# Mutating a minibinder against a zinc/iron-chelating domain-containing protein

The binder covered a mixed surface on its target, a zinc/iron-chelating domain-containing protein from the Bacillus cereus group: a helical face bearing both nonpolar and acidic side chains, an extended loop with backbone available for pairing, and further loops alongside.

Target sequence: MKYRNNIDWLIQSIENEMRFEYGDLFEPTRNDECPCGSGVKYKKCHMNSNVTWRKVDNNFYDGKSLYENIRLKKELLDTLLDIVSHLKENTTISEEKGLDLLDDLSKSLDQVYKQLQKNAPCKKGCIACCFQPINIARIEESRIKNKLTKDIKKNINKNHQETKKRNKISIPQINKDSSRMRYAEPCPMLDIDNKKCAVYDNRPFSCRTYFVANSPELCNMYDGKVTIYKNQVYQDLVAMVLALIDETVFGYFELTTLQESFYRKKTFFTKLKNLL

Starting sequence of the 68-residue minibinder: MKAIIEFEKNGRKRTLERDLDNPEERSKAFFLIRALAFSEANLAFYYIFGDEDVDPYGYDFRLRVRWE

Computed backbone of the complex, before any changes:
């Protein structure tokens, strides 16, 4: 096992990003709309908050620009560095400790993405992205495994039946520009009647970091062409730290879909018990 | 230092090795891990392996990553 060599590279990558100096910072005027996306004038929002801004997209949803809060970015990088430094000194950790680190990472990531998402068309009660594959790591499964109600278990079975049906169809003419709304059954964690995620505060990173720049109606079309916000720095470093948590707890990083994860594990253990 | 990336989809297994000491291979390994984590996994699988026999948007995949 070569965690030490990999960890040192990851530490260096985080430190390089922390030391990176941006050339083109955005300097709002007093009467500009605050870059945070609140819709309020800068003088009444963040002017006295000692925050530096960087424009990261100038053609975002509804003709707006998207801005990065550099302080929140550096706070996320500090959190990543703290986690990786701990894992450097502790090459095996308990599942409980892994969950604590995942929670720390999630809180810091939410601070960054909550600010970025203020200008997105994604609003409270939107469920369109629950109708797509949802990638989940093992430690993220562990965080939600005790929330499987009777209704959620029924939904898991419905999702598996949709997977079986889809696997029997010869390769379809699928619009490769869209993966949204391809399934009749949503994520098993969606309370469809109330339009609410049963595990919202414990959502996997694939949900926490997902938002679109397009008009909302495109998200509901079977072949709608959605434009996703992507940030290479956050997504690369966060994904590697998530993979390292998984590997340190379980011995390897594993990624599956939420839709199949809990069906597969339930069926495996049930079959194993029946054979013993 | 290497990344050993193992894919399983619809009963098929694929293995990929990336030298993390090589900048180009490291960049490809990070792109792949990022694509998998952020709902582009099936497209990355399709473009990397060119496997037209499987649904690139299906639920039934597994990825494992080991660092050596």
């Amino acid at each position: 096992m070569k965690y030490r060599n990999n960890i040192d590279w990851l530490i260096q990558s985080i430190e390089n990003e922390m030391r990176f100096e941006y050339g083109d910072l955005f300097e709002p005027t007093r009467n500009d709309e605050c870059p945070c996306g609140s819709g309020v004038k800068y003088k009444k929002c963040h002017m006295n908050s000692n925050v530096t801004w960087r424009k990261v997209d100038n053609n975002f949803y509804d003709g707006k620009s998207l801005y990065e809060n550099i302080r929140l970015k550096k706070e996320l990088l500090d959190t990543l560095l703290d986690i990786v430094s701990h894992l450097k000194e502790n090459t095996t950790i308990s599942e409980e400790k892994g969950l604590d680190l995942l929670d720390d990472l999630s809180k810091s990531l939410d601070q960054v993405y909550k600010q970025l998402q203020k200008n997105a068309p994604c609003k409270k009660g939107c469920i369109a992205c629950c109708f797509q594959p949802i990638n989940i790591a093992r430690i993220e499964e562990s965080r939600i495994k005790n929330k499987l109600t009777k209704d959620i278990k029924k939904n898991i079975n419905k999702n598996h039946q949709e997977t079986k049906k889809r696997n029997k169809i010869s390769i379809p003419q699928i619009n490769k520009d869209s993966s949204r709304m391809r399934y009749a059954e949503p994520c098993p964690m969606l309370d469809i009647d109330n339009k609410k995620c049963a595990v919202y505060d414990n959502r996997p990173f694939s949900c926490r970091t997902y938002f679109v720049a397009n008009s909302p109606e495109l998200c509901n079309m079977y072949d709608g062409k959605v434009t996703i916000y992507k940030n290479q720095v956050y997504q690369d470093l966060v994904a590697m730290v998530l993979a390292l948590i998984d590997e340190t707890v379980f011995g390897y990083f594993e990624l599956t879909t939420l839709q199949e994860s809990f069906y597969r594990k339930k069926t495996f253990f049930t079959k194993l018990k029946n054979l013993l | 230092m290497k990344a050993i990336i193992e894919f399983e989809k619809n009963g098929r297994k694929r293995t990929l090795e990336r030298d993390l000491d090589n900048p180009e291979e490291r960049s490809k390994a990070f792109f792949l891990i990022r694509a998998l984590a952020f709902s582009e996994a099936n497209l990355a699988f399709y473009y990397i392996f060119g496997d037209e026999d499987v649904d690139p948007y299906g639920y039934d995949f597994r990825l494992r990553v080991r660092w050596e």

The binder's first helix lay against target Gln235, Asp236, Ala239 and Met240. Its third strand paired with target Phe253 and Leu255, and the loop before that strand reached target Pro133 and Tyr183. All structures and binding effects here were computed rather than measured, and may be mistaken. Each round mutated the best design so far, called the reference, and was judged against it.

1. Predicted binding to the target under Y59E was greatly impaired. In the binder's loop, Tyr59 had rested against target Pro133, Tyr183 and Gln259, its backbone hydrogen-bonded to Thr257. With glutamate, the binder could not be placed reliably. A small charged group was probably a poor substitute for a broad ring against proline and tyrosine.

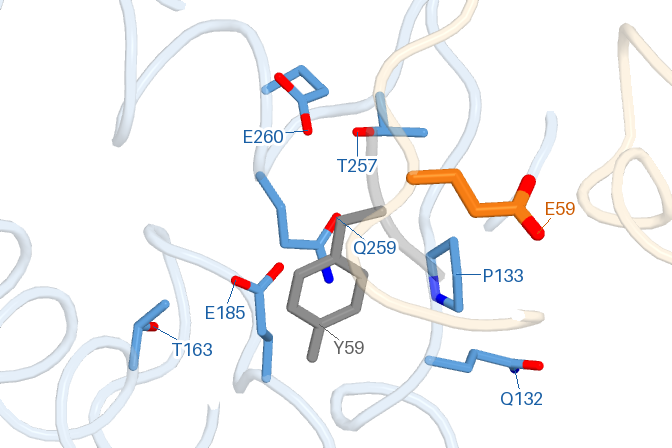
Y59E, with the old side chain in gray, the new one in orange and target residues, including Pro133, Thr257 and Gln259, in blue. Here and below, any dashes link polar atoms that lie close in one sampled model; the text goes by what most predictions agree on, which may be fewer bonds.

2. Y59K seemed to diminish predicted affinity sharply. Lysine put the opposite charge at the same loop position, and again no dependable complex emerged. Since both charges fared badly, the missing ring was a likelier cause than the sign of the charge.

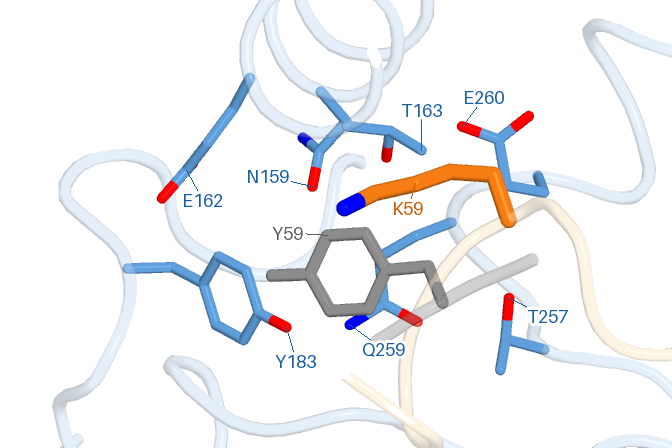
Y59K laid onto the reference pose, near target Tyr183, Thr257 and Gln259.

3. With S39V+R62V+R66I, the binder's modelled hold on the target loosened greatly. Binder Ser39, in a loop, had only grazed target Pro133, Asn135 and Ser206. On the third strand, Arg66 had brushed target Tyr252, while Arg62 had met Thr256 and formed a salt bridge with Glu254. Making all three nonpolar left the binding mode uncertain, and no single mutation could be blamed.

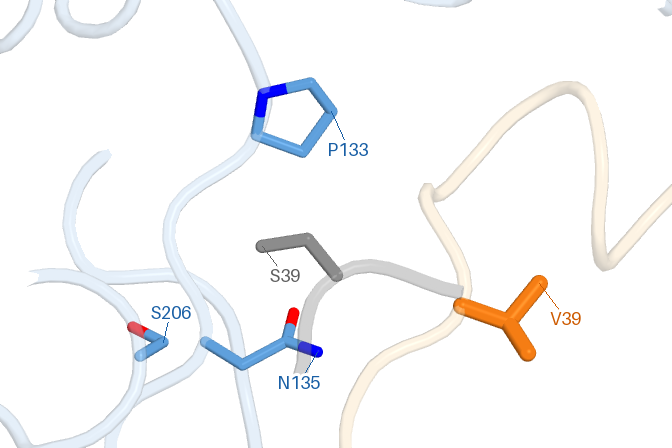
S39V laid onto the reference pose, near target Pro133, Asn135 and Ser206.

4. Computed binding under Y59E+F61L+W67F was severely impaired. On the binder's third strand, Phe61 had lain against target Asn135, Thr256 and Thr257, and Trp67 against Asn6. The variant had no trustworthy placement. Y59E alone had already been very damaging, so this said little about its companions.

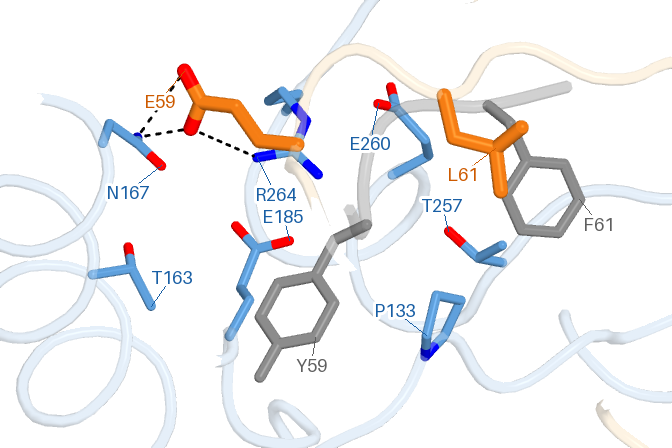
Y59E and F61L, near target Pro133, Thr257 and Glu260.

5. W67F seemed to enhance predicted affinity. Where the binder's tryptophan had touched target Asn6, phenylalanine met Tyr3 and Glu247. Binder Ile33 gained contact with target Ala239 and binder Met1 traded target Asn5 for Tyr3, although binder Arg62 lost its salt bridge. The smaller ring may have let the end of the strand settle more comfortably. This design became the reference.

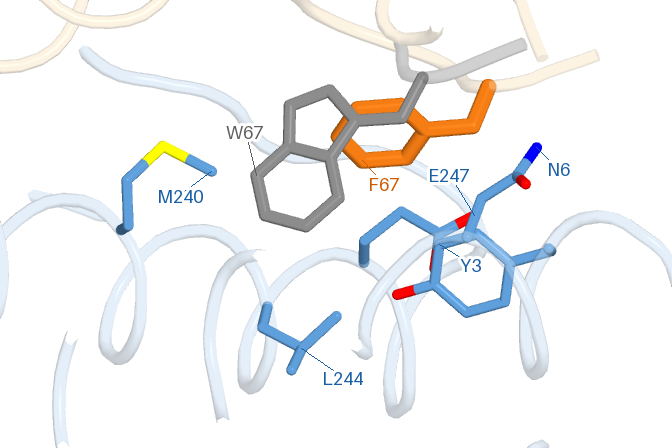
W67F, near target Tyr3, Asn6 and Glu247.

6. With Y59E, now alongside Phe67, the binder's predicted hold loosened. Glu59 kept none of the tyrosine's contacts, including the backbone hydrogen bond to target Thr257, and the binder shifted. Its Tyr57 reached target Tyr222 and its Arg62 formed salt bridges with target Glu254 and Glu260, but these gains apparently could not make up for the ring.

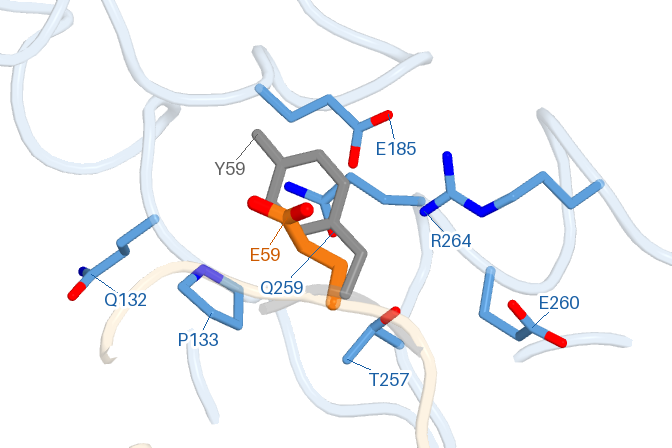
Y59E, near target Pro133, Thr257, Gln259 and Glu260.

7. Modelled binding under F67Y was greatly impaired. Binder Phe67 had sat against target Tyr3 and Glu247, and adding a single hydroxyl left no reliable complex. A hydroxyl needs both room and a hydrogen-bond partner. As phenylalanine also outperformed tryptophan, the site seemed to prefer a compact, wholly nonpolar ring.

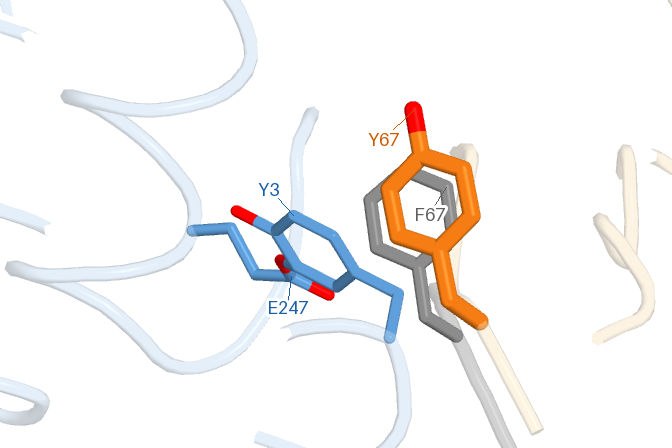
F67Y, near target Tyr3 and Glu247.

8. R62E seemed to diminish computed affinity steeply. Binder Arg62 had lain against target Glu254, though without a salt bridge in this reference, and the variant could not be positioned with any certainty. Placing one carboxylate beside another plausibly introduced repulsion along the paired strand.

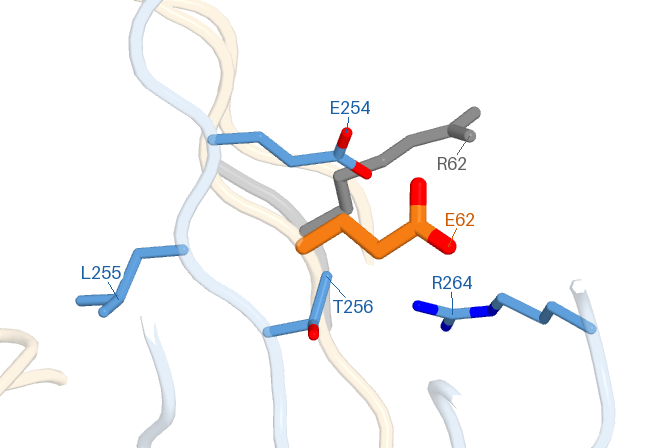
R62E laid onto the reference pose, near target Glu254, Thr256 and Arg264.

9. With L63Y, the binder's expected hold loosened greatly. Leu63, in its third strand, had both paired backbones with target Leu255 and nestled against that residue. Tyrosine gave no credible arrangement. Its longer, rigid side chain may not have fitted where the two backbones had to lie close.

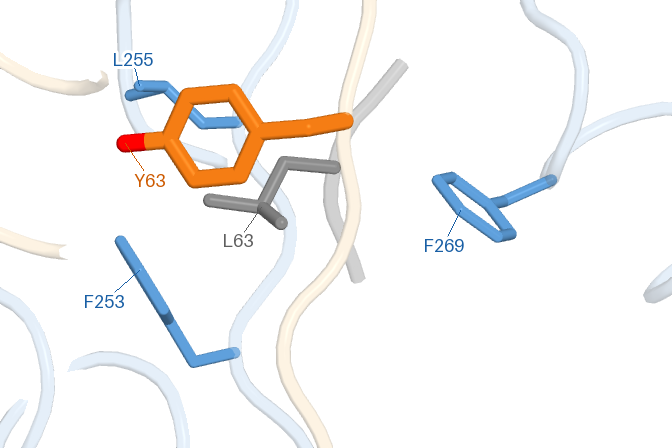
L63Y, near target Phe253, Leu255 and Phe269.

10. Predicted binding under V65Y was severely impaired. Binder Val65 had made backbone hydrogen bonding and packing contact with target Phe253, and the variant's position was unresolved. Side chains alternate along a strand, so binder positions 63 and 65 shared a face, which seemed to have little room for tyrosine.

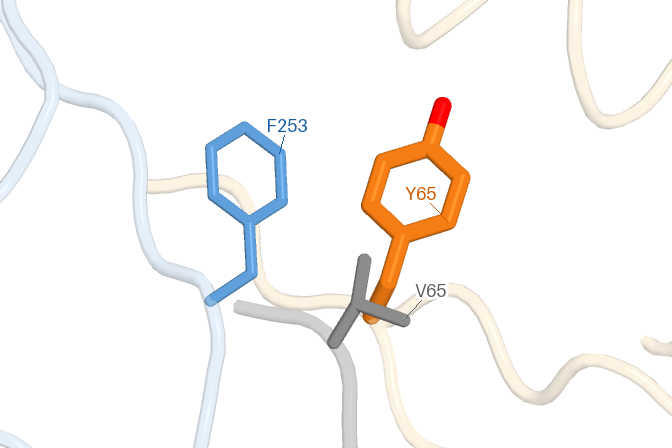
V65Y, beside target Phe253.

11. A37G+D55A+Y57R seemed to diminish modelled affinity sharply. Ala37, in the binder's first helix, had lightly touched target Ser206, Ala239 and Leu255. In the loop, Asp55 had formed a salt bridge with target Arg166 and met Ile174, while Tyr57 had leaned on target Tyr183. No dependable complex remained. A more flexible helix, a lost charge pair or a lost ring could each have contributed.

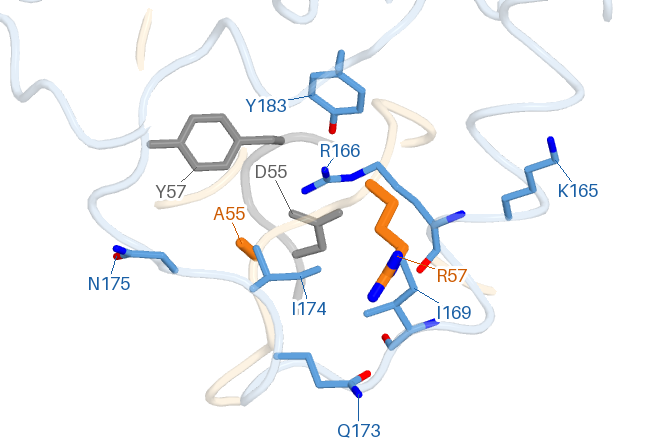
Y57R and D55A laid onto the reference pose, near target Arg166, Ile174 and Tyr183.

12. With N42D, the binder's predicted hold tightened. Neither asparagine nor aspartate at this position in its second helix made lasting contact with the target. Binder Tyr57 newly reached target Arg180, but the contacts did not explain how the mutation helped. N42D joined W67F in the reference.

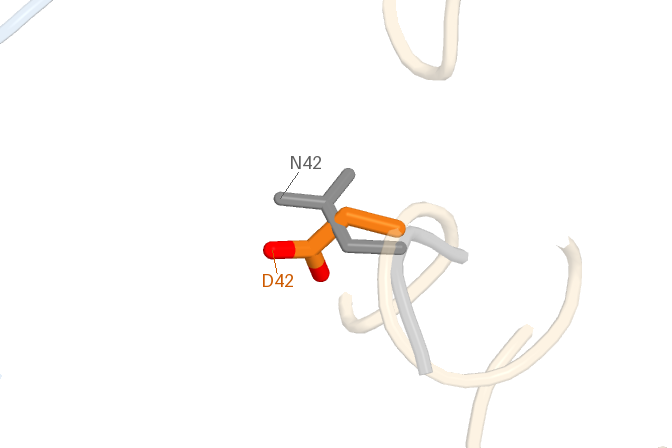
N42D, with no target residue close enough to be drawn.

13. Computed binding under A41N was improved. Ala41, in the binder's second helix, had only skimmed target Asn135, whereas asparagine hydrogen-bonded to it. Nearby, binder Ser39 gained hydrogen bonds to target Ser206 and the backbone of Asn135. This polar network probably outweighed the packing lost between binder Phe38 and target Ala239, and between binder Ser39 and target Tyr210. Binder Arg62 also no longer sat near the like charge of target Arg264. The mutation was kept.

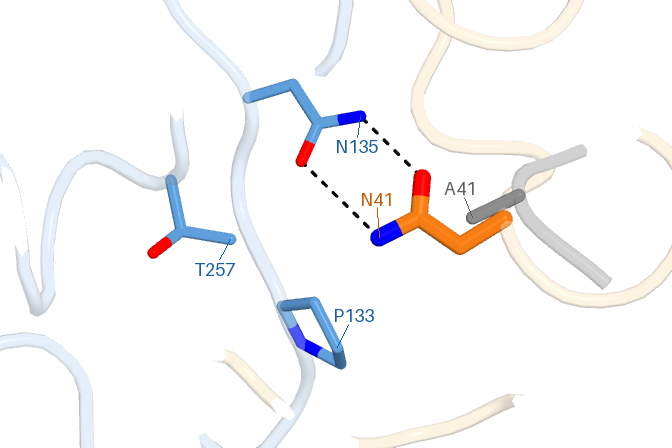
A41N, near target Pro133, Asn135 and Thr257.

14. Y59E, applied to this updated reference, seemed to diminish predicted affinity greatly. The binder's tyrosine had engaged target Pro133, Tyr183, Thr257 and Gln259, but glutamate found no stable partner. The binder moved, bringing its Tyr57 against target Gln132 and Tyr222 and parting its Asp55 from target Arg166 and Ile174. Gains elsewhere had evidently not made the ring dispensable.

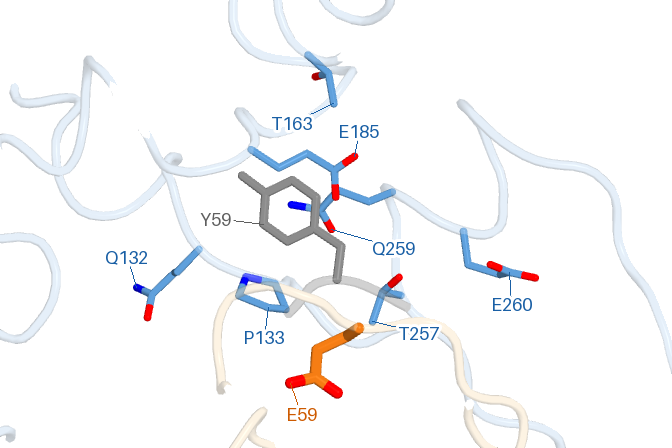
Y59E, near target Gln132, Pro133, Thr257 and Gln259.

15. With F30I+G58A+F61L, the binder's modelled hold tightened. In its first helix, Ile30 retained target Trp9 and Met240 and added Asp236. In the loop, Ala58 gave up glycine's backbone hydrogen bond to target Tyr183 and just grazed Pro133. On the strand, Leu61 kept target Thr257 but lost Asn135, Leu255 and Thr256. Binder Arg34 and Phe38 gained target Ala239, and the backbone of binder Ala37 hydrogen-bonded to target Ser206, while binder Asp55 lost its salt bridge. Closer seating of the helix may have repaid the losses, though no mutation could be credited alone. All three were carried forward.

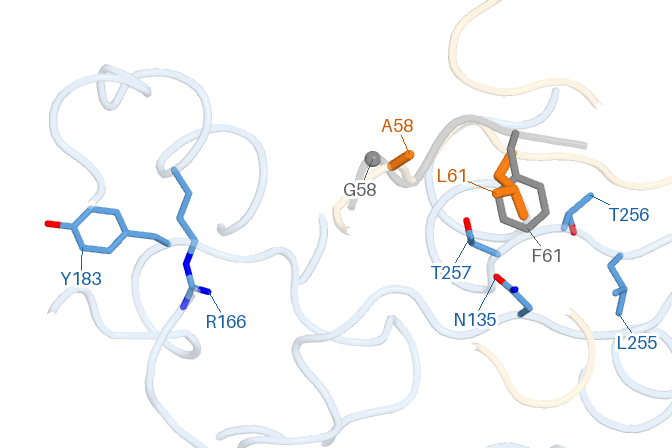
F61L and G58A, near target Asn135, Tyr183 and Thr257.

16. Predicted binding under A37T was roughly preserved. Threonine in the binder's first helix touched target Ala239, in place of alanine's backbone hydrogen bond to Ser206. Binder Arg34 and Phe38 lost target Ala239, and binder Leu63 lost target Phe253. The extra bulk appeared merely to exchange contacts, and the reference kept Ala37.

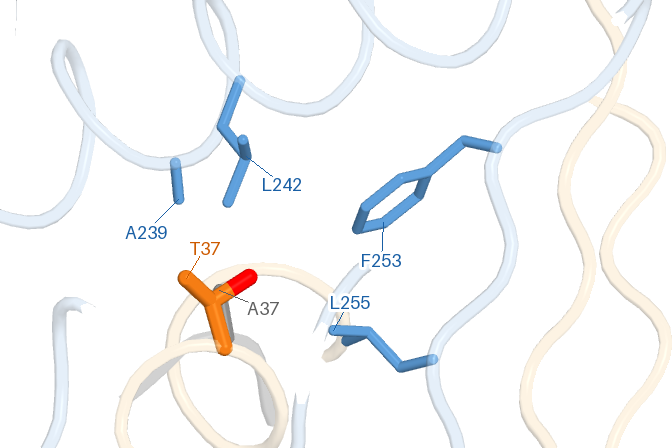
A37T, near target Ala239, Phe253 and Leu255.

17. L63P seemed to diminish computed affinity. The binder's proline still touched target Leu255 but lost leucine's backbone pairing with it and its contact with Phe253. Binder Arg64 gained packing against target Glu254, while binder Met1, Ile33 and Tyr57 shed contacts. Proline has no amide hydrogen to donate, which probably disrupted the strand pairing. Leu63 stayed.

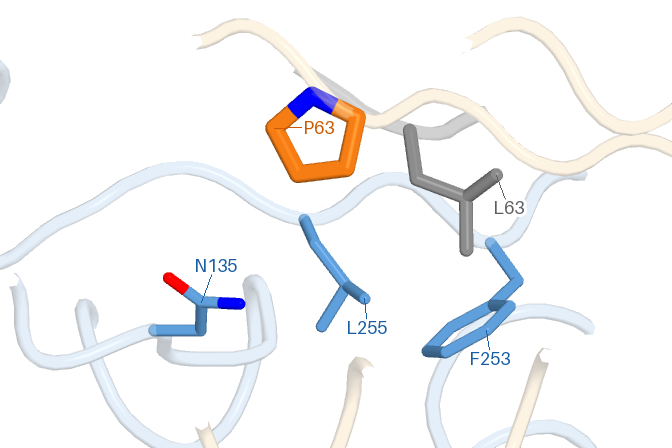
L63P, near target Asn135, Phe253 and Leu255.

The best design was that of round 15, carrying F30I+A41N+N42D+G58A+F61L+W67F. It was predicted to bind far better than the starting design, with a confidently modelled interface.

Final sequence: MKAIIEFEKNGRKRTLERDLDNPEERSKAIFLIRALAFSENDLAFYYIFGDEDVDPYAYDLRLRVRFE

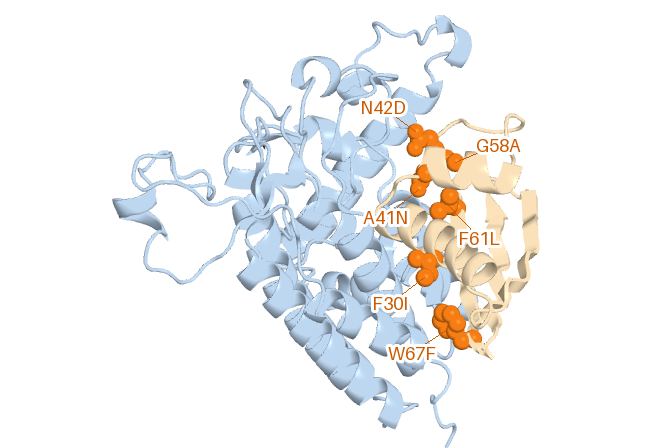
The whole final complex, with the target in pale blue, the binder in pale orange and side chains that differ from the start as orange spheres.

Along the binder's third strand, the predictions favored modest aliphatic side chains, Leu63 and Val65, with backbones free to pair with target Leu255 and Phe253. Binder Arg62 and Arg64 supplied positive charge beside target Glu254. Phenylalanine was the preferred ring at binder position 67, where it finished against target Met240, Ala243 and Glu247.

In the binder's loop, the predictions repeatedly favored aromatic Tyr59 against target Pro133 and Gln259. They also favored hydrogen-bonding side chains around target Asn135, provided by binder Asn41 with Ser39, and, for unclear reasons, aspartate at binder position 42. The first helix presented nonpolar Ile30, Ile33 and Phe38 to the patch around target Ala239 and Met240, and Arg34 to target Asp236, though none of these was tested alone.

The changes to avoid, by these predictions, were either charge at binder position 59, glutamate at 62, tyrosine at 63, 65 or 67, and proline where the strand paired with the target.